Changing a nanobody against the bacterial ferritin-like protein YciE

Target: MVGKDLLISWLNDAYGMENALIQVLEHQVKDAKDYPQEQIKIQEHLEQTRQHAQMVKECVESLGGSTSAMKTGMAKLFGQMQAVSTGAARDEMVKNALADCAAEHFEIASYSALIEAAQAAGEPQVAQVCQRILRDEEEMARWLQQNLPAVVQQTMTQVVKAR

Starting nanobody: EVQLVESGGGLVQAGGSLGLSCSASGLTPSPYPAGWYRQAPGKQREFVARIFPDNIKFYADTVKGRFTISRDNAKNTVYLQMNSLKPEDTAVYYCSSHDNSNNDYWGQGTLVTVSS

Computed backbone of the complex, before any changes:
């Protein structure tokens, strides 16, 4: 009983986190218009993030809970991670990549905790759904880390040439 | 446009079995989550079963061990096999699904009546 209520509460937090990231990624797709490889990857992850939000919502409902429109803790933080879109930031793509790395690692930690909580609450099917999401987040985190040097090098090259 | 169509409802004696199906059109073929809910007269709609794209399955406690949800992706069809039926299972059964924009879709419902 108490463990199930806590699991539902933590799933709701993850739902809010995913919805906040959808808004961030929608902005970042537009920011990446001149970086076609990055834009494609961000768009793919946006679609994944939408699917993850829906999967978490379905878990909450399957446990007899309801999802909340109210954003909490880290969901509010992620909602404020939006990139500056004024066109003045010459390092916008690097800043977006750093923000995305931080977000992915928080998601990895969040779903790792949810897997343990679901198992402890006797809800192994919830743990399985969270494991599916976790694999996607780990893949994206690896891609971001591997791609970061290229984004930095392109940004530095453009700044040097603009002198 | 999205359309969900249930079939298979009817009258059955307690202890009997009945299979429901839900055909989807206008949705991207599975792997979106799909589910079954039911509503008895004068009661709130309640969750029965859900299947996720990778075949992870959830059941309400009241139906565990008696009902089985399954999916045929080639036919865009989700099934609910109901065994060991009880009069308490009498309800209108609804199929539901969602799209990536968090829009909910529901079928028209199919009546299942379990007589004693």
């Amino acid at each position: 009983m108490v463990g199930k209520d806590l699991l539902i509460s933590w799933l709701n937090d993850a739902y809010g986190m995913e919805n906040a990231l959808i808004q961030v990624l929608e902005h970042q797709v537009k920011d990446a218009k001149d970086y076609p490889q990055e834009q494609i990857k961000i768009q793919e992850h946006l679609e994944q993030t939408r699917q993850h939000a829906q999967m978490v919502k379905e878990c909450v409902e399957s446990l007899g809970g309801s999802t909340s429109a109210m954003k909490t803790g880290m969901a509010k933080l992620f909602g404020q991670m939006q990139a500056v879109s004024t066109g003045a930031a010459r390092d916008e793509m690097v800043k977006n990549a750093l923000a995305d790395c931080a977000a992915e690692h928080f998601e990895i930690a969040s779903y790792s905790a949810l897997i343990e909580a679901a198992q402890a609450a006797g809800e192994p099917q919830v743990a399985q759904v969270c494991q599916r999401i976790l694999r996607d987040e780990e893949e994206m985190a690896r891609w971001l880390q591997q791609n970061l040097p290229a984004v930095v090098q392109q940004t530095m090259t453009q700044v040097v040439k603009a002198r | 446009e999205v359309q969900l169509v249930e079939s298979g409802g009817g009258l059955v004696q307690a202890g009997g079995s009945l299979g429901l199906s839900c055909s989807a059109s206008g949705l991207t073929p599975s792997p979106y989550p799909a589910g079954w809910y039911r509503q008895a007269p004068g009661k709130q709609r309640e969750f029965v079963a859900r299947i996720f794209p990778d075949n992870i399955k959830f059941y309400a406690d009241t139906v565990k061990g008696r009902f089985t949800i399954s999916r045929d992706n080639a036919k865009n069809t989700v099934y609910l096999q109901m065994n060991s039926l009880k009069p308490e299972d009498t309800a209108v059964y609804y199929c539901s699904s969602h799209d990536n924009s968090n829009n909910d879709y529901w079928g028209q419902g199919t009546l299942v009546t379990v007589s004693s």

The site is a mostly helical surface of YciE, including a polar stretch from target E44 to L63 and another region from target E123 to R135. Numbering is sequential along each chain, not an antibody scheme, and residues belong to the nanobody unless marked as the target's. All structures and binding outcomes here are computed, with no experiment behind them.

Each candidate is built on, and compared with, the best design so far. Initially that is the starting nanobody, which has no reliable docked position and so no dependable contacts.

The first candidate is F52Y, adding a hydroxyl to a CDR2 ring. It is predicted to be unfavorable for binding and is dropped. The docking stays uncertain, so no contact explains why.

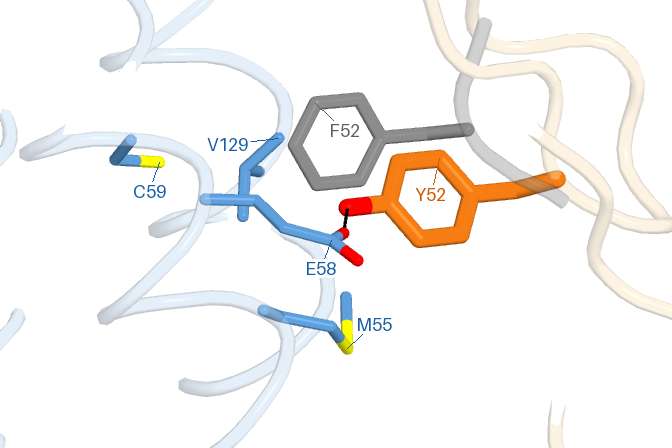
F52Y near target M55, E58, C59 and V129, with the old side chain in gray, the new one in orange and target residues in blue. In every panel, a dashed line is a polar contact in that particular model; the text counts only contacts that most of the models share.

H98R puts a longer, positively charged side chain in CDR3. With it, the modelled binder grips the target about the same. There is still no settled placement, and H98 stays.

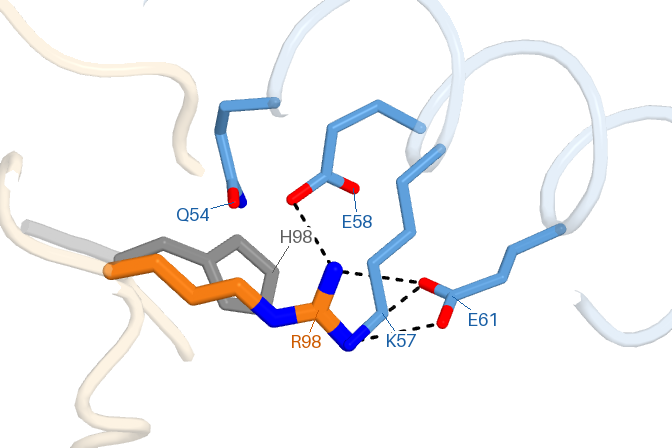
H98R with target Q54, K57, E58 and E61.

F52L swaps the CDR2 ring for a branched aliphatic side chain. Taken alone, this variant is predicted to bind less tightly than the start. It also fails to dock convincingly and is set aside.

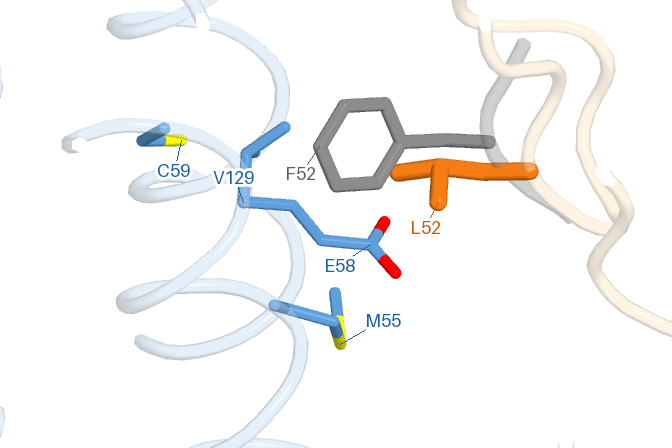
F52L with target M55, E58, C59 and V129.

F58K replaces another CDR2 phenylalanine with a charge. It is computed to be unfavorable for binding and is not kept. Losing hydrophobic surface could be the cost, though the placement is too uncertain to tell.

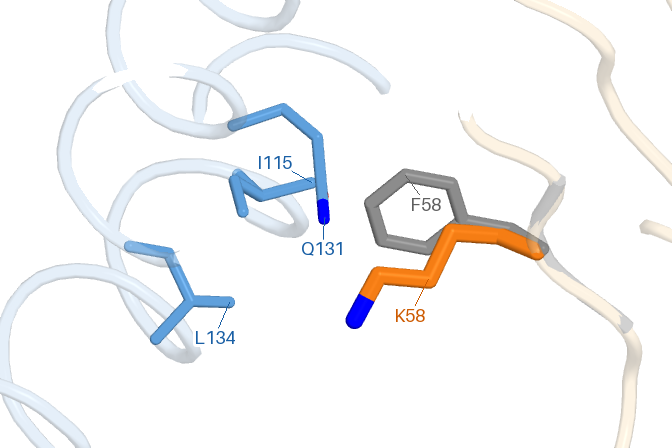
F58K with target I115, Q131 and L134, the old binder overlaid on the new pose.

D54L+I56R removes an acid from CDR2 and adds a base nearby. With the pair, the modelled binder grips the target worse, so both are dropped. No trustworthy pose emerges to say which is responsible.

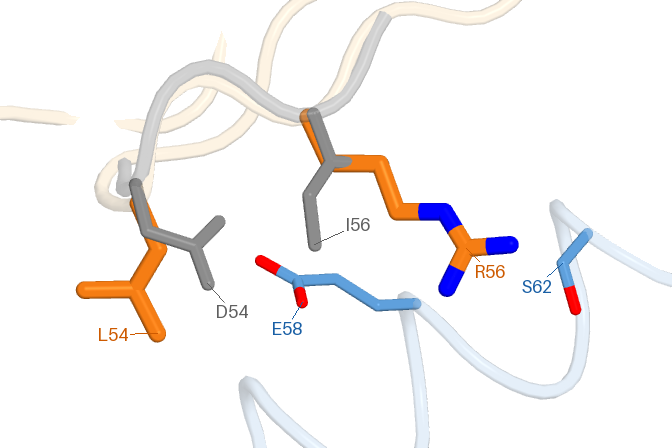
D54L+I56R with target E58 and S62, the old binder overlaid on the new pose.

R50G removes a long, positive side chain from the start of CDR2. This variant is expected to bind less tightly than the start, and R50 stays. Again there are no reliable contacts to interpret.

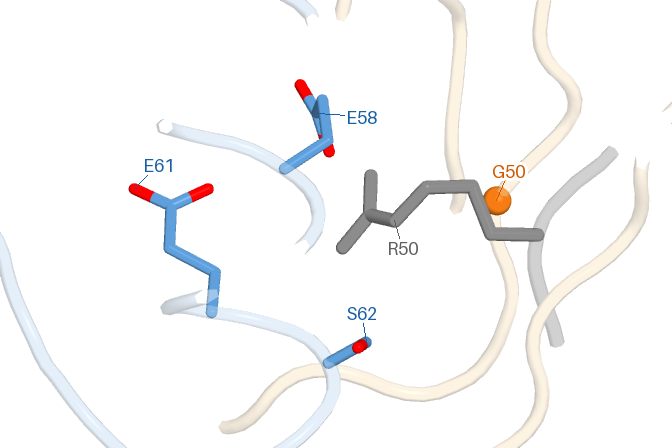
R50G with target E58, E61 and S62.

K57L trades a CDR2 charge for a hydrophobic side chain. It is predicted to be favorable for binding and becomes the best design so far. The nanobody now docks credibly, yet L57 only grazes target Q125. Its own contacts don't explain the gain, which may be indirect, perhaps through loop shape or charge.

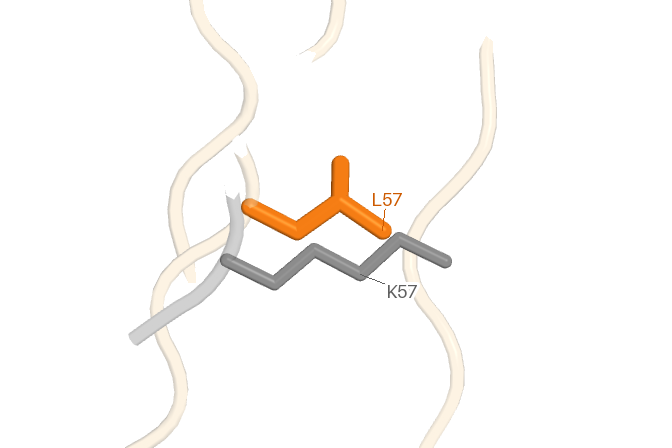
K57L, with no target residue close enough to be drawn.

P33D+N102F changes a CDR1 proline that just brushes target E58 and a CDR3 asparagine resting on target Q54. With both, the modelled binder grips the target much worse, and the pair is discarded. The docking becomes unreliable again. An acid near target E58 could be repelled, or the ring could be too bulky, but the two effects aren't separated.

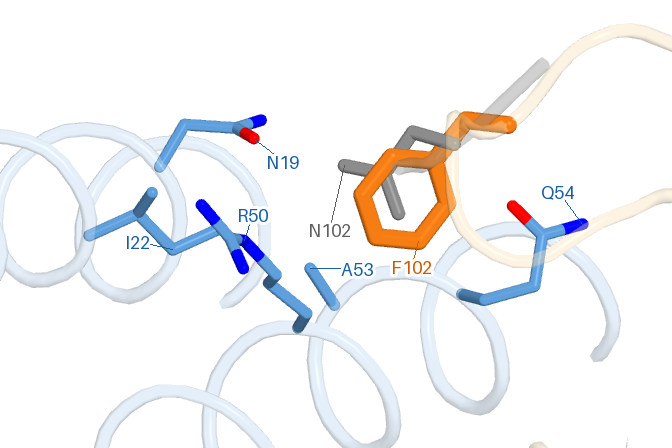
N102F with target N19, I22, R50, A53 and Q54.

In F52Y+D104N, the old F52 lies against target M55, E58 and V129, and D104 in CDR3 forms a salt bridge with target K57. This variant is predicted to bind far less tightly than the best design so far and is dropped. No dependable pose remains. Asparagine cannot make that salt bridge, but F52Y was also unfavorable alone earlier, so either change may contribute.

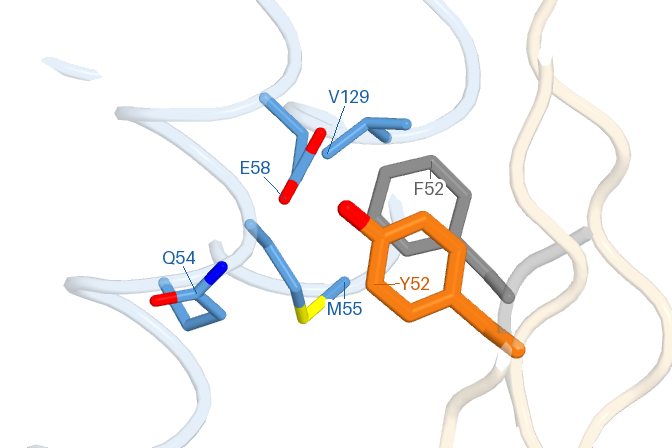
F52Y with target Q54, M55, E58 and V129.

N102A trims the side chain resting on target Q54. It is computed to be favorable for binding and is carried forward with K57L. A102 sits against target R50, and the backbones of D99 and N100 gain hydrogen bonds to target Q51. A smaller residue probably lets CDR3 settle closer, which also fits the poor showing of the pair containing F102.

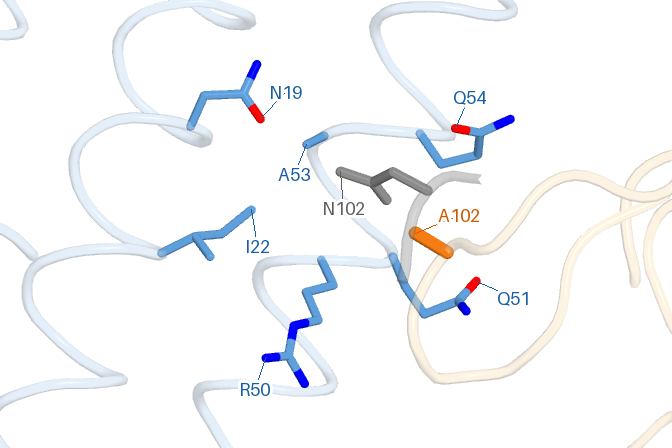
N102A with target N19, I22, R50, Q51, A53 and Q54.

F52L+D54I changes the ring touching target M55 and V129, and the aspartate that packs and forms a salt bridge with target R132. With these, the modelled binder grips the target far worse, and neither is kept. The docking loses its definition. Giving up both a flat packing surface and a charge pair is a plausible cause, though their shares are unknown.

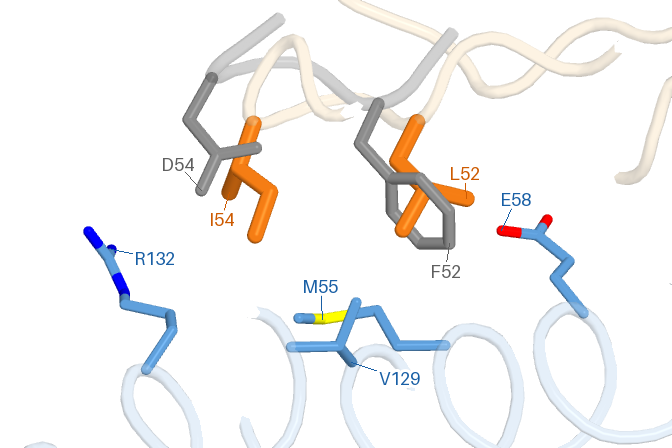
F52L+D54I with target M55, E58, V129 and R132.

In R50Y+N100T, the old R50 lies along target E58 in a salt bridge, while N100 bonds to target Q51 through its backbone. The variant is expected to bind much less tightly than the best design so far and is discarded. It has no convincing placement. Losing the arginine is a reasonable suspect, since R50G also fared worse, but branched threonine could disturb CDR3 too.

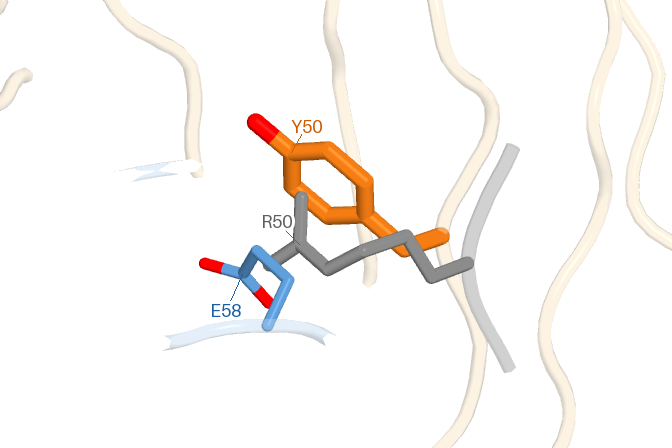
R50Y with target E58.

H98R+N100R changes a histidine that touches target Q54 and hydrogen-bonds to target E58, along with that same asparagine. The pair is predicted to be strongly favorable for binding and becomes part of the best design so far. R98 packs against target Q54 and E58, forms a salt bridge with the latter and hydrogen-bonds to target Q51. R100 keeps the backbone bond to target Q51, while D104 loses its links to target Q54 and K57. Positive charge probably suits this glutamate-rich helix, but H98R alone was neutral in the starting design, so it cannot simply take the credit.

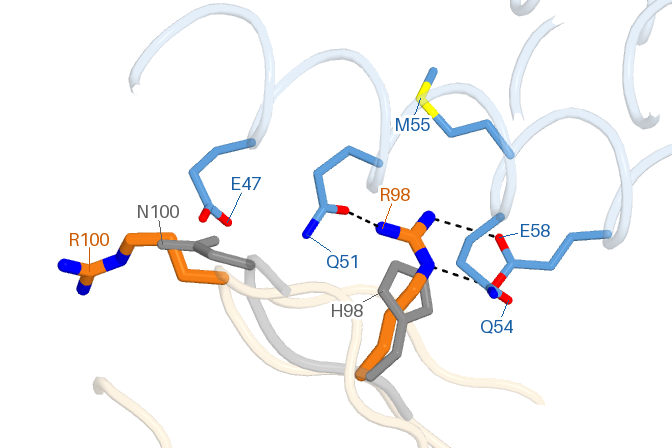
H98R+N100R with target E47, Q51, Q54, M55 and E58.

F52Y+F58L changes two CDR2 rings, F52 against target M55 and V129, and F58 against target S62, Q125, V126 and V129. With both, the modelled binder grips the target far better, and they are kept. Y52 retains the packing and adds a hydrogen bond to target E58, while L58 nestles against target E58, C59, S62 and Q125. Framework F47 gains contact with target E58, D54 gains a salt bridge to target R135, I56 trades target Q125 for R132, and R50 loses a salt bridge to target E61. Since F52Y appeared in two weaker candidates, its hydroxyl may help only alongside the smaller L58 or the remodelled CDR3.

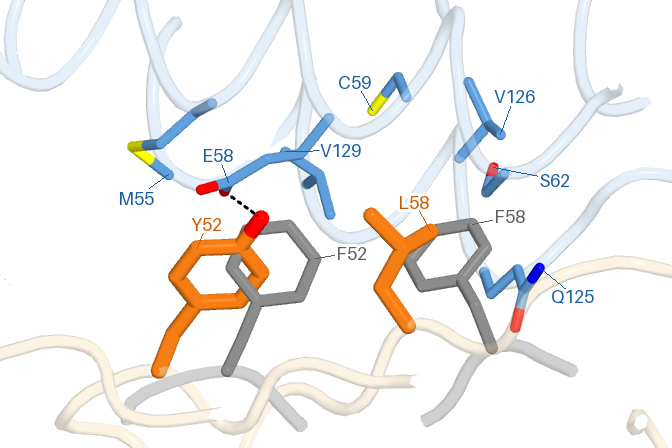
F52Y+F58L with target M55, E58, C59, S62, Q125, V126 and V129.

Y59F removes the hydroxyl from a CDR2 residue whose backbone hydrogen-bonds to target Q125. Taken alone, this variant is predicted to bind about as tightly as the best design so far, so Y59 stays. The bond survives, presumably because it needs no hydroxyl. Elsewhere, A102 gains contact with target Q51 and D54 loses its bridge to target R135.

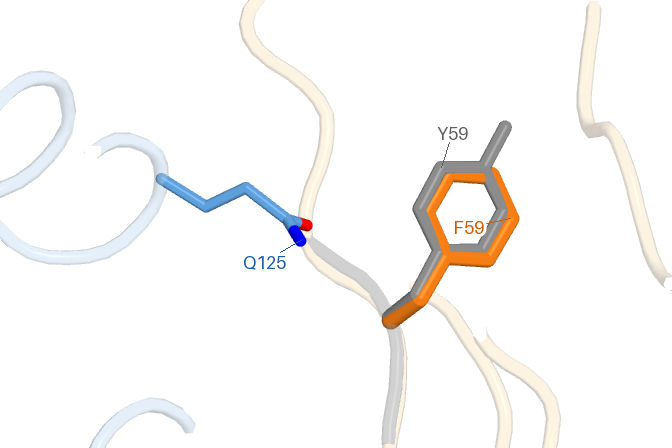
Y59F with target Q125.

Y52H shrinks the ring that touches target M55 and V129 and bonds to target E58. It is computed to be neutral for binding and is not adopted. H52 keeps only target M55. F47 loses its packing against target E61, and R50 against target E58, but framework Y37 gains a hydrogen bond to target E58, which may compensate.

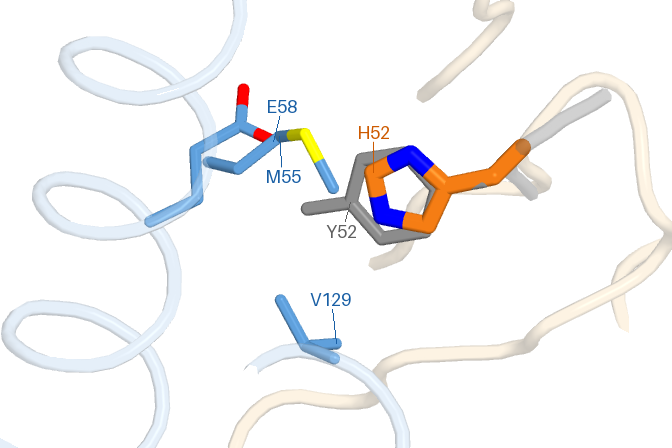
Y52H with target M55, E58 and V129.

L57T+R98Y changes the leucine grazing target Q125 and the arginine engaging target Q51, Q54 and E58. With this pair, the modelled binder grips the target about the same, so L57 and R98 stay. T57 remains peripheral, and D54 loses its bridge to target R135. Y98 packs against target Q54 and E58 and hydrogen-bonds to the latter, suggesting that a neutral donor can stand in for the charge.

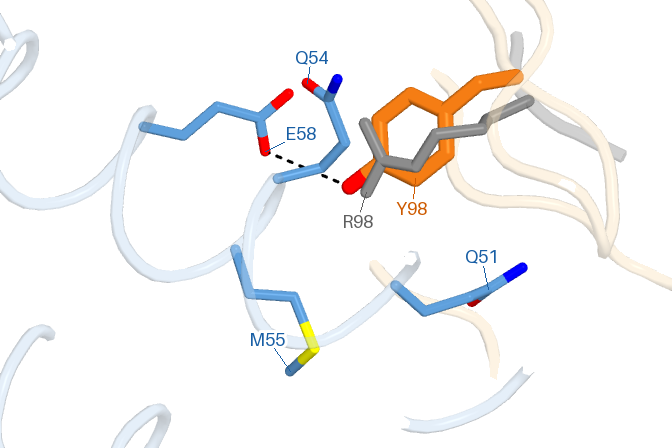
R98Y with target Q51, Q54, M55 and E58.

The best design overall carries F52Y+K57L+F58L+H98R+N100R+N102A. It has a confidently modelled interface and is predicted to bind far better than the start.

Final sequence: EVQLVESGGGLVQAGGSLGLSCSASGLTPSPYPAGWYRQAPGKQREFVARIYPDNILLYADTVKGRFTISRDNAKNTVYLQMNSLKPEDTAVYYCSSRDRSANDYWGQGTLVTVSS

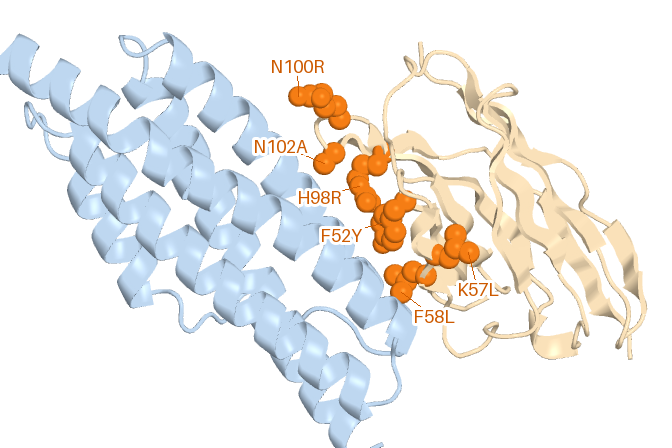
The whole final complex, with the target in pale blue, the binder in pale orange and side chains that differ from the start as orange spheres.

The predictions favor a binder that surrounds target E58 with positive charges and hydrogen-bond donors, here R50, Y52 and R98. Position 50 does best as arginine, while 98 appears to accept tyrosine. Position 52 suits a ring against target M55, and I56 and L58 supply aliphatic packing around target V129 and C59, respectively. In CDR3, the models favor a small residue at 102 and backbone bonds from 99 and 100 to target Q51, with R100 also pairing with target E47 in the final complex.

Around this core, the predictions favor an acid at 54 facing target R132 and R135. The framework contributes Y37 and F47 at target E61, and salt bridges from D61 to target K4 and K64 to target E123, although D61 also sits near that like-charged glutamate. Lysine at 57 or 58, leucine at 52 and loss of R50 are best avoided. So, more tentatively, are a hydrophobic residue at 54, an acid at 33 and a bulky one at 102, each seen only in paired changes.